# Reading a nanobody's interface with glutaredoxin-2

The target was mitochondrial glutaredoxin-2: MSKAAAKEFADAAIVGNKVVVFSKSYCPFCKKAKAALRDAGLTDFKVIELEDMDNMDAIQDYMLELTKGRSVPRVFIGGKFVGGGDDVAKLQSQGKLKPMLQKVGAL

The starting binder was a nanobody of 117 residues: QLQLVESGGGLVQAGGSMRLSCAASGFIDTYIMGWHRQAPGKQRELVAKILNSATKYDDSVKGRFTISRDNTKNTVYLQMNSLKVEDTAVYYCAAREVVSSSDDPYWGQGTQVTVSS

Here is the predicted structure of the unmutated complex.
Amino acid sequence: MSKAAAKEFADAAIVGNKVVVFSKSYCPFCKKAKAALRDAGLTDFKVIELEDMDNMDAIQDYMLELTKGRSVPRVFIGGKFVGGGDDVAKLQSQGKLKPMLQKVGAL
Amino acid sequence: QLQLVESGGGLVQAGGSMRLSCAASGFIDTYIMGWHRQAPGKQRELVAKILNSATKYDDSVKGRFTISRDNTKNTVYLQMNSLKVEDTAVYYCAAREVVSSSDDPYWGQGTQVTVSS
């Protein structure tokens, strides 16, 4: 799958979902981010498990261009990149995650 | 820093068409651009948004409205067809950088669209 196809797929996920997590299911930081979102009250959100995709490397290369980081997770709320696993967990510990989710209508 | 100026609003009869434009003061390549509207007595609501070629529409306008962008002109458009009285609102252009420390999008001043029956 081409770089253009990976970009189109990722952009569609970002604009089409109130919350999307680019993830690898075995990654502790990805689990941390998902847990933080659930603890904030989010019961359903888009998860893209990259290890299940033929174009994983192309999607991660696009994440590097877009967010300045290739690592997972890459978490987007209302189209805004909010960070990786530690960033999202910090937002939750500060009580900031729930208001962010409410503002975009995810709660 | 990014300034947005809407134009193209006005009075139109139901069933008519209108094109709104949003001129940005800088490059919009890394922004999610969008149109929102606020009808009298209602909350501002999303109409459409675009990131590169990916689009999302509110169900009430799907099939009638088209968002597009011309990055060489730093401009976003909203083509509105088959207009209805309930489309009457102030339409606002919005820009949100995908990677930004700010929580607030940039907003334009708004342009009035009035659909008469």

Residues are numbered sequentially along each chain, without an antibody numbering scheme. Every complex described here was modeled, and every binding outcome is a prediction rather than a measurement.

The site combined helices with a stretch of strand. On the target, K7, D11, A12, I14 and V15 formed one helical patch, while L66 and K103 came from other helices. The strand residues F76, K80 and F81 flanked a short loop containing G78 and G79.

In the starting binder, the CDR2 loop lay against the helical patch, I32 of CDR1 rested on target G79, and CDR3 met the strand around target K80 and F81. Each variant was built from the best design so far, called the reference, and compared with it.

## CDR2 on the helix, CDR3 on the strand

The bottom line on A54V + D104E was much poorer predicted binding. In the reference, binder A54 sat against target D11 and A12, and binder D104 formed a salt bridge with target K103. The variant could not be placed reliably on the target. Valine adds bulk and glutamate carries its charge on a longer arm, so either could have disturbed the fit, and this pair could not separate their effects.

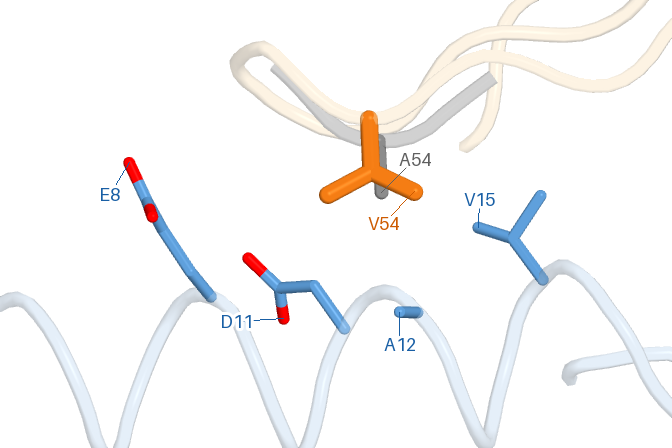
A54V beside target E8, D11, A12 and V15, with the old side chain in gray, the new one in orange and target residues in blue. Here and below, any dashes link polar atoms that lie close in one sampled model; a bond that most other predictions lack is treated as absent in the text.

Per the model, V98N probably lowered affinity sharply. Binder V98 had nestled against target L66 and F76 while its backbone hydrogen-bonded to that of target F81. With asparagine, no convincing complex emerged. The backbone could in principle still make that bond, so the likelier problem was a polar amide pressed against a hydrophobic patch.

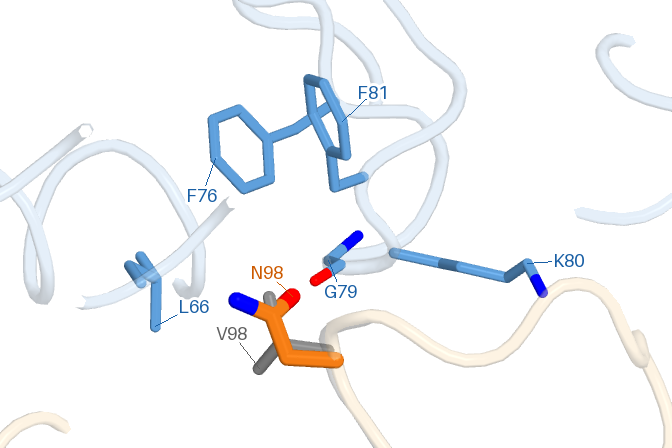
V98N with target L66, F76, G79, K80 and F81.

## CDR1 and the middle of CDR3

Computationally, the binder carrying T30N + S102D bound more favorably than the starting design, and it became the reference. Binder T30 had lacked a consistent partner, whereas N30 rested against target L66. Binder D102 kept the backbone hydrogen bond that serine had made to target K80. The added packing may have helped, as may the negative charge near a lysine, but neither change was tested alone.

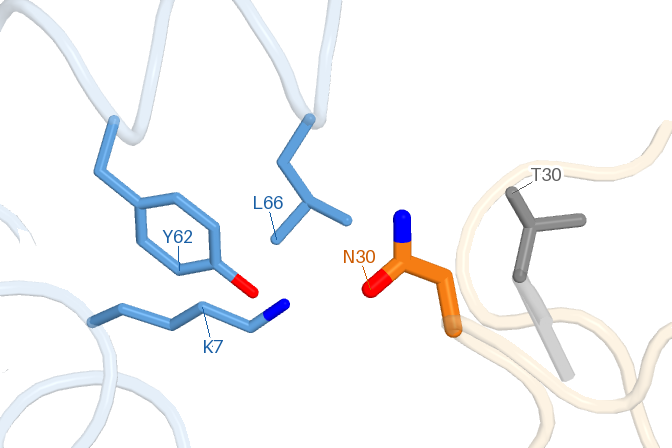
T30N with target K7, Y62 and L66.

## Around target D11 and A12

For N52L, the verdict was a large predicted loss of binding. Binder N52 had lain against target K7 and D11 and hydrogen-bonded to D11, while the leucine variant had no dependable binding position. Leucine is similar in size but has no polar group. The change probably removed the bond and left a greasy side chain between two charged residues.

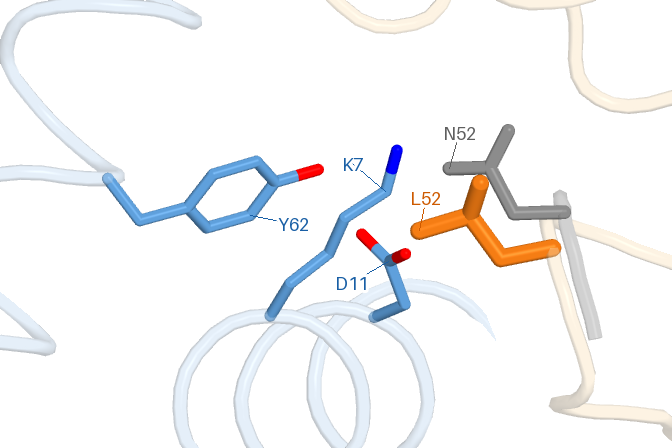
N52L, overlaid on the reference's pose, with target K7, D11 and Y62.

The model indicated that A54L + D103N probably cut affinity severely. Binder A54 had touched target D11 and A12, and binder D103 had formed a salt bridge with target K80. The new complex was too uncertain to interpret. Leucine may have crowded the helix, and neutral asparagine cannot make a salt bridge, so both changes were plausible culprits.

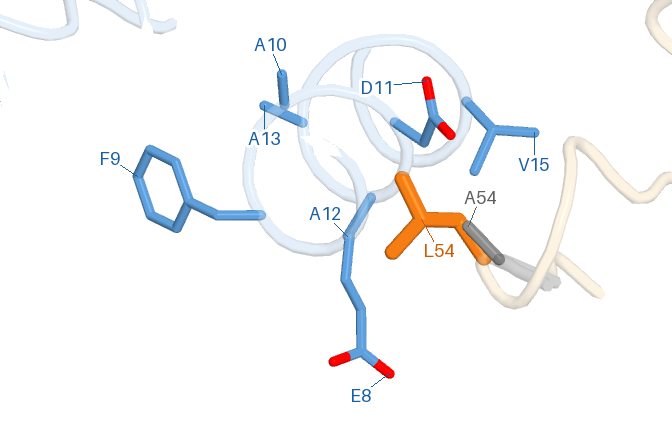
A54L, overlaid on the reference's pose, with target E8 through A13 and V15.

In the calculations, the binder with A54M bound far less favorably than the reference. The alanine's contacts with target D11 and A12 gave way to a poorly defined complex. Methionine can bend around obstacles, so the result suggested that there was too little room here even for a flexible long chain.

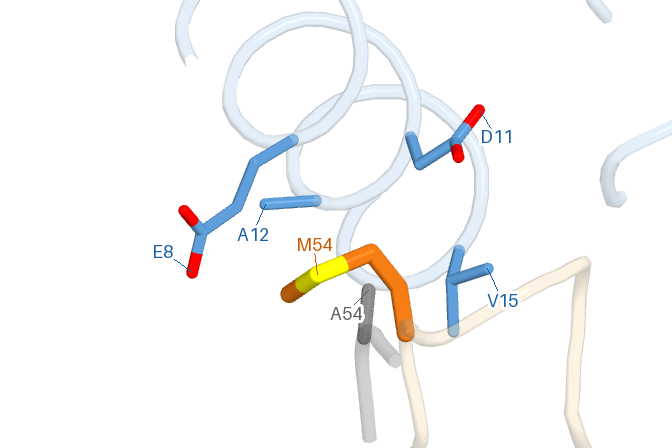
A54M with target E8, D11, A12 and V15.

The upshot of A54V alone was poorer predicted binding. Valine kept the contacts with target D11 and A12 and also reached E8, but binder N52 stopped packing against D11. The extra bulk seems to have gained a contact at the expense of a neighbor's fit. The loss was milder than with A54V + D104E, which hints that D104E had carried its own cost, although the two variants came from different references.

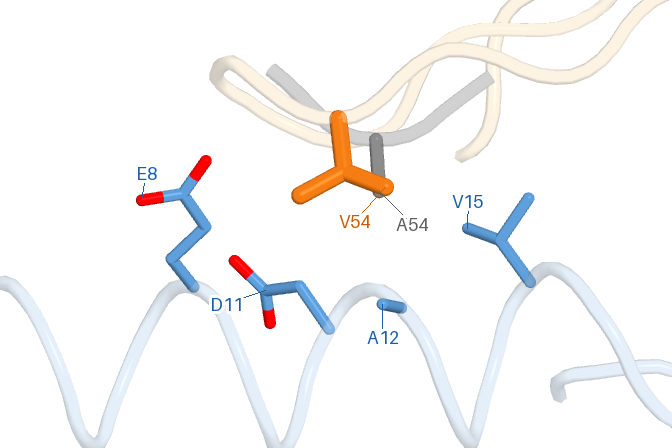
A54V with target E8, D11, A12 and V15.

## The hydrophobic contacts

According to the model, V98L probably reduced affinity. Leucine preserved the contact with target L66 and the backbone bond to F81, but lost F76. Elsewhere, binder N30 came off target L66, binder N52 no longer packed against target D11, and binder V99 lost touch with target T67. Being hydrophobic was apparently not enough: the longer side chain may have shifted how the whole nanobody sat.

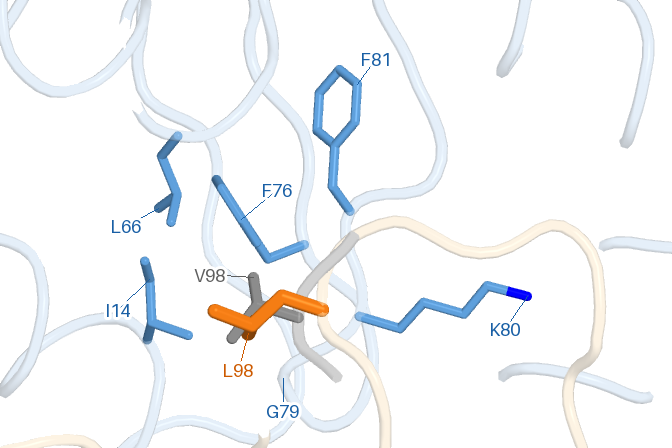
V98L with target I14, L66, F76, G79, K80 and F81.

As modeled, the binder carrying L51K bound much less favorably than the reference. Binder L51 had covered target D11, I14 and V15, and with lysine the model found no trustworthy arrangement. A positive charge might look attractive near D11, but I14 and V15 are nonpolar. Burying the charge against them probably cost more than any pairing could repay.

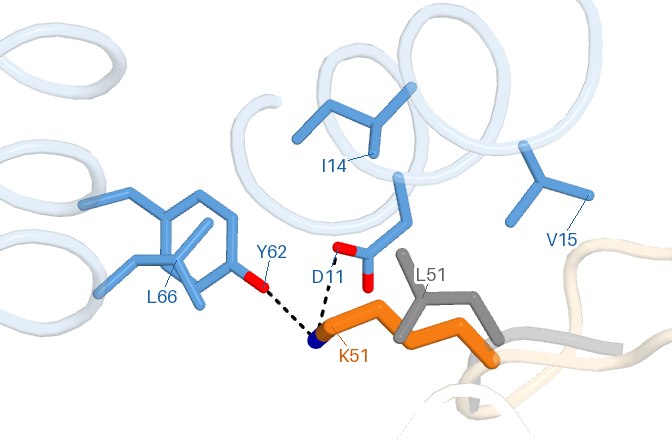
L51K with target D11, I14, V15, Y62 and L66.

## Beside target G16 and E65

The bottom line on K56L was essentially unchanged predicted binding, so the reference stayed. Binder K56 had only grazed target V15 and G16, and leucine grazed just V15. The salt bridge from binder D104 to target K103, seen in the starting design, reappeared without a clear net benefit. Position 56 seemed too peripheral for the swap to matter.

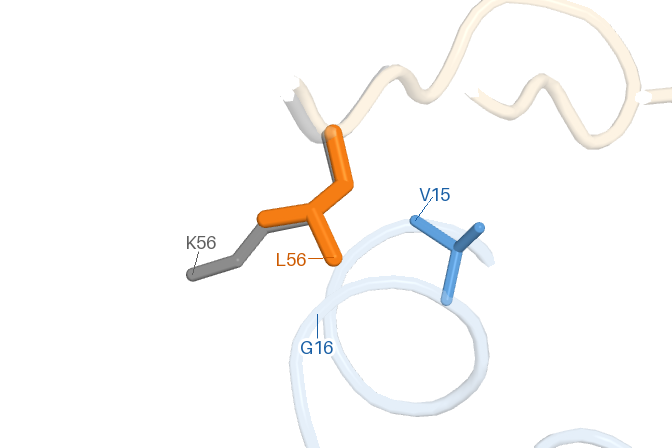
K56L with target V15 and G16.

Per the model, N30Y probably left affinity about where it was, and it was not kept. Like asparagine, tyrosine lay against target L66, and it added both packing and a hydrogen bond with target E65. A new bond need not be a net gain, perhaps because both partners must give up water to form it.

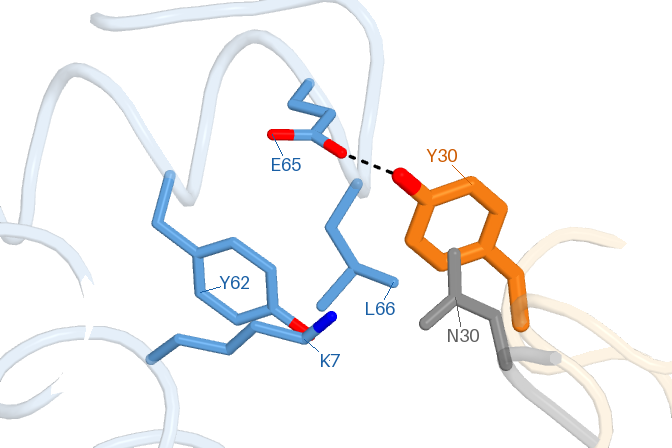
N30Y with target K7, Y62, E65 and L66.

## CDR2 against the helical patch

Computationally, the binder with A54G bound far less favorably than the reference. Glycine removed the methyl group that had rested on target D11 and A12, and the binder's placement became uncertain. It may also have loosened the loop. Taken with the larger replacements, this suggested that alanine was just big enough to fill the space without crowding it.

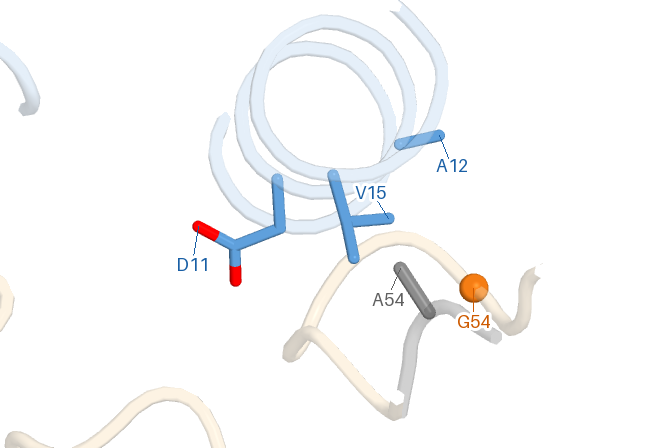
A54G, overlaid on the reference's pose, with target D11, A12 and V15.

The verdict on L51H was far weaker predicted binding. Where leucine had fitted against target D11, I14 and V15, histidine yielded no credible complex. Its flat, polar ring is a poor substitute for a branched hydrocarbon. As with lysine, the simplest reading was that target I14 and V15 favored a nonpolar partner.

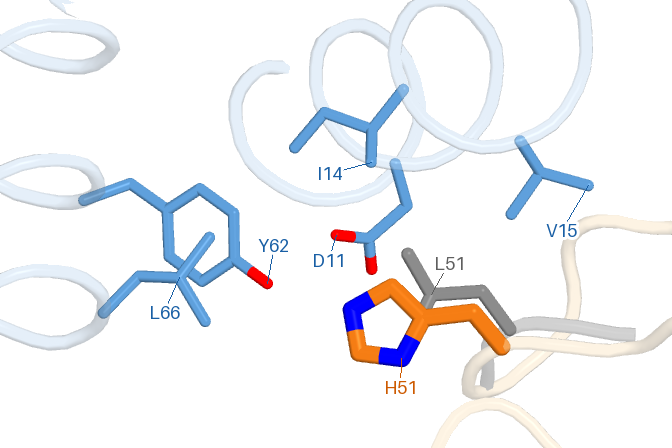
L51H with target D11, I14, V15, Y62 and L66.

## Along CDR3

The model suggested that D102Q made little difference to affinity, so D102 was retained. Glutamine kept the hydrogen bond to target K80, which ran through the binder's backbone and had also been present with serine. The charge at this position therefore seemed dispensable. That pointed toward T30N as the source of the earlier paired gain, without proving it.

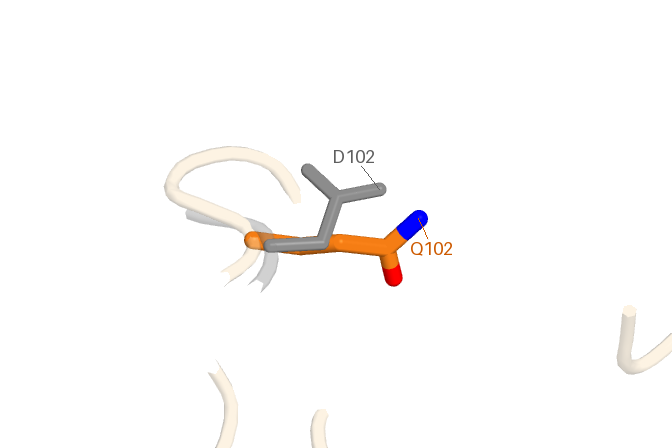
D102Q, with no target residue near enough to be drawn.

In the calculations, the binder carrying E97P bound more favorably than the reference and took its place. Neither glutamate nor proline made a lasting contact with the target, so contacts did not explain the gain. Proline restricts the backbone, and it may have helped hold the neighboring binder V98 in position.

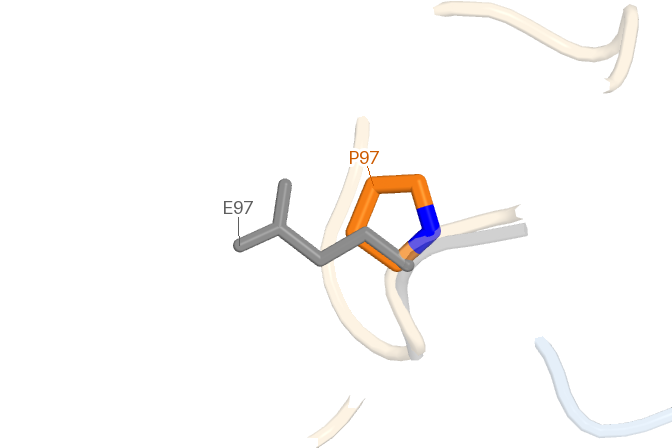
E97P, with no target residue close enough to appear.

The upshot of S101D was improved predicted binding, and this change was carried forward too. Serine and aspartate both only brushed target K80, and no new salt bridge appeared. Attraction between opposite charges does not require close contact, so a more negative loop near that lysine is one possible explanation.

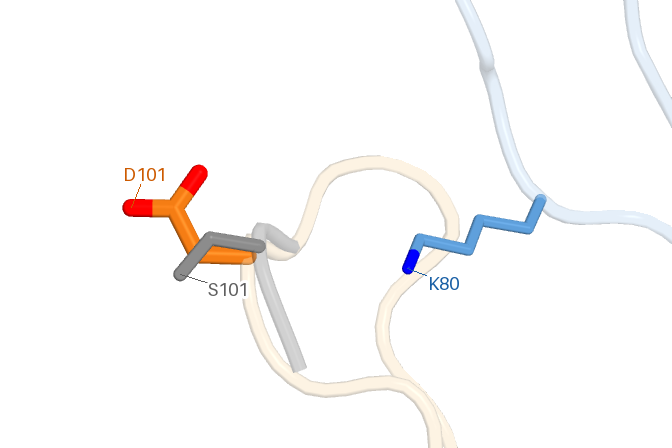
S101D with target K80.

According to the model, V98H probably lowered affinity drastically. Valine's packing against target L66 and F76 and its backbone bond to F81 were replaced by a complex too uncertain to read. Histidine is both larger and more polar than valine, so it plausibly combined the drawbacks of leucine and asparagine at this position.

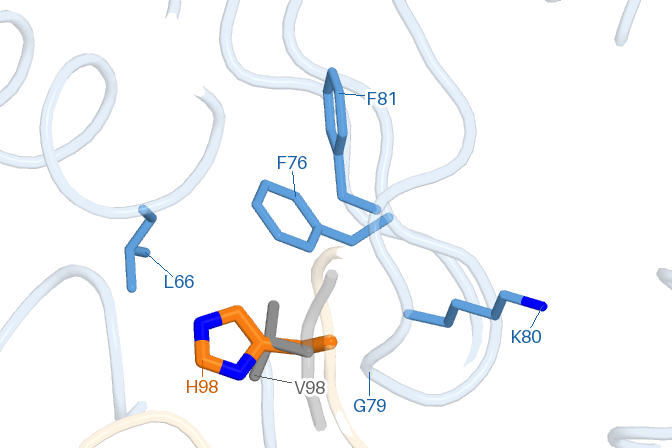
V98H with target L66, F76, G79, K80 and F81.

As modeled, the binder carrying R96L bound more favorably than the reference and replaced it. Binder R96 had hydrogen-bonded to the backbone of target G78, whereas leucine only skimmed G78 and K80. Those contacts alone did not account for the gain. Removing a positive charge near target K80 may have relieved enough repulsion to outweigh the lost bond.

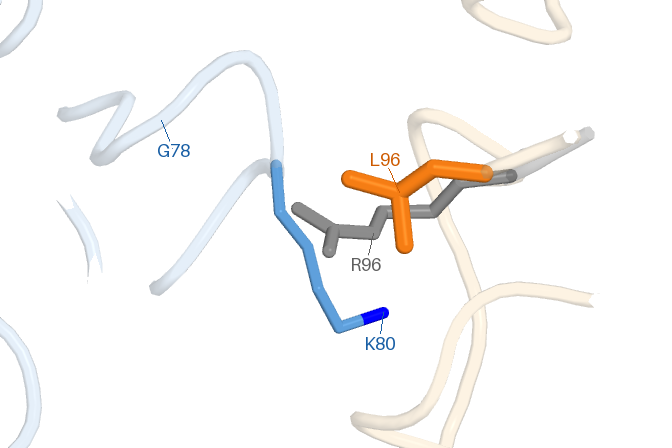
R96L with target G78 and K80.

## What this surface asks of a binder

The best design overall carried T30N + R96L + E97P + S101D + S102D and was predicted to bind far better than the start, with a confidently modeled interface.

Its sequence was: QLQLVESGGGLVQAGGSMRLSCAASGFIDNYIMGWHRQAPGKQRELVAKILNSATKYDDSVKGRFTISRDNTKNTVYLQMNSLKVEDTAVYYCAALPVVSDDDDPYWGQGTQVTVSS

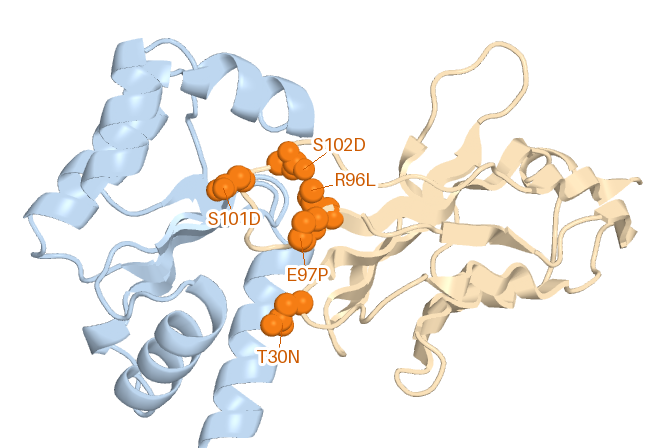
The whole final complex, with the target in pale blue, the binder in pale orange and the side chains that differ from the start as orange spheres.

The predictions favored a close fit in two places. On the helical patch, they favored a nonpolar leucine at binder position 51 against target I14 and V15, an asparagine at 52 to hydrogen-bond with target D11, and a small alanine at 54 against target D11 and A12. On the strand, they favored a compact valine at binder position 98, touching target L66 and F76 while its backbone paired with F81. Binder I32, K49, V99 and S100 also made contacts but were never varied.

The room for improvement lay around those anchors. The model preferred proline at binder position 97 and a less positive CDR3 near target K80, with leucine at 96 and aspartate at 101. Binder positions 30, 56 and 102 tolerated the alternatives tried. Keeping binder D103 and D104 near the target's lysines looked prudent, although each was changed only alongside position 54.

What the predictions disfavored was a polar or charged residue at binder position 51, a hydrophobic replacement at 52, growing or shrinking the alanine at 54, and extra bulk or polarity at 98.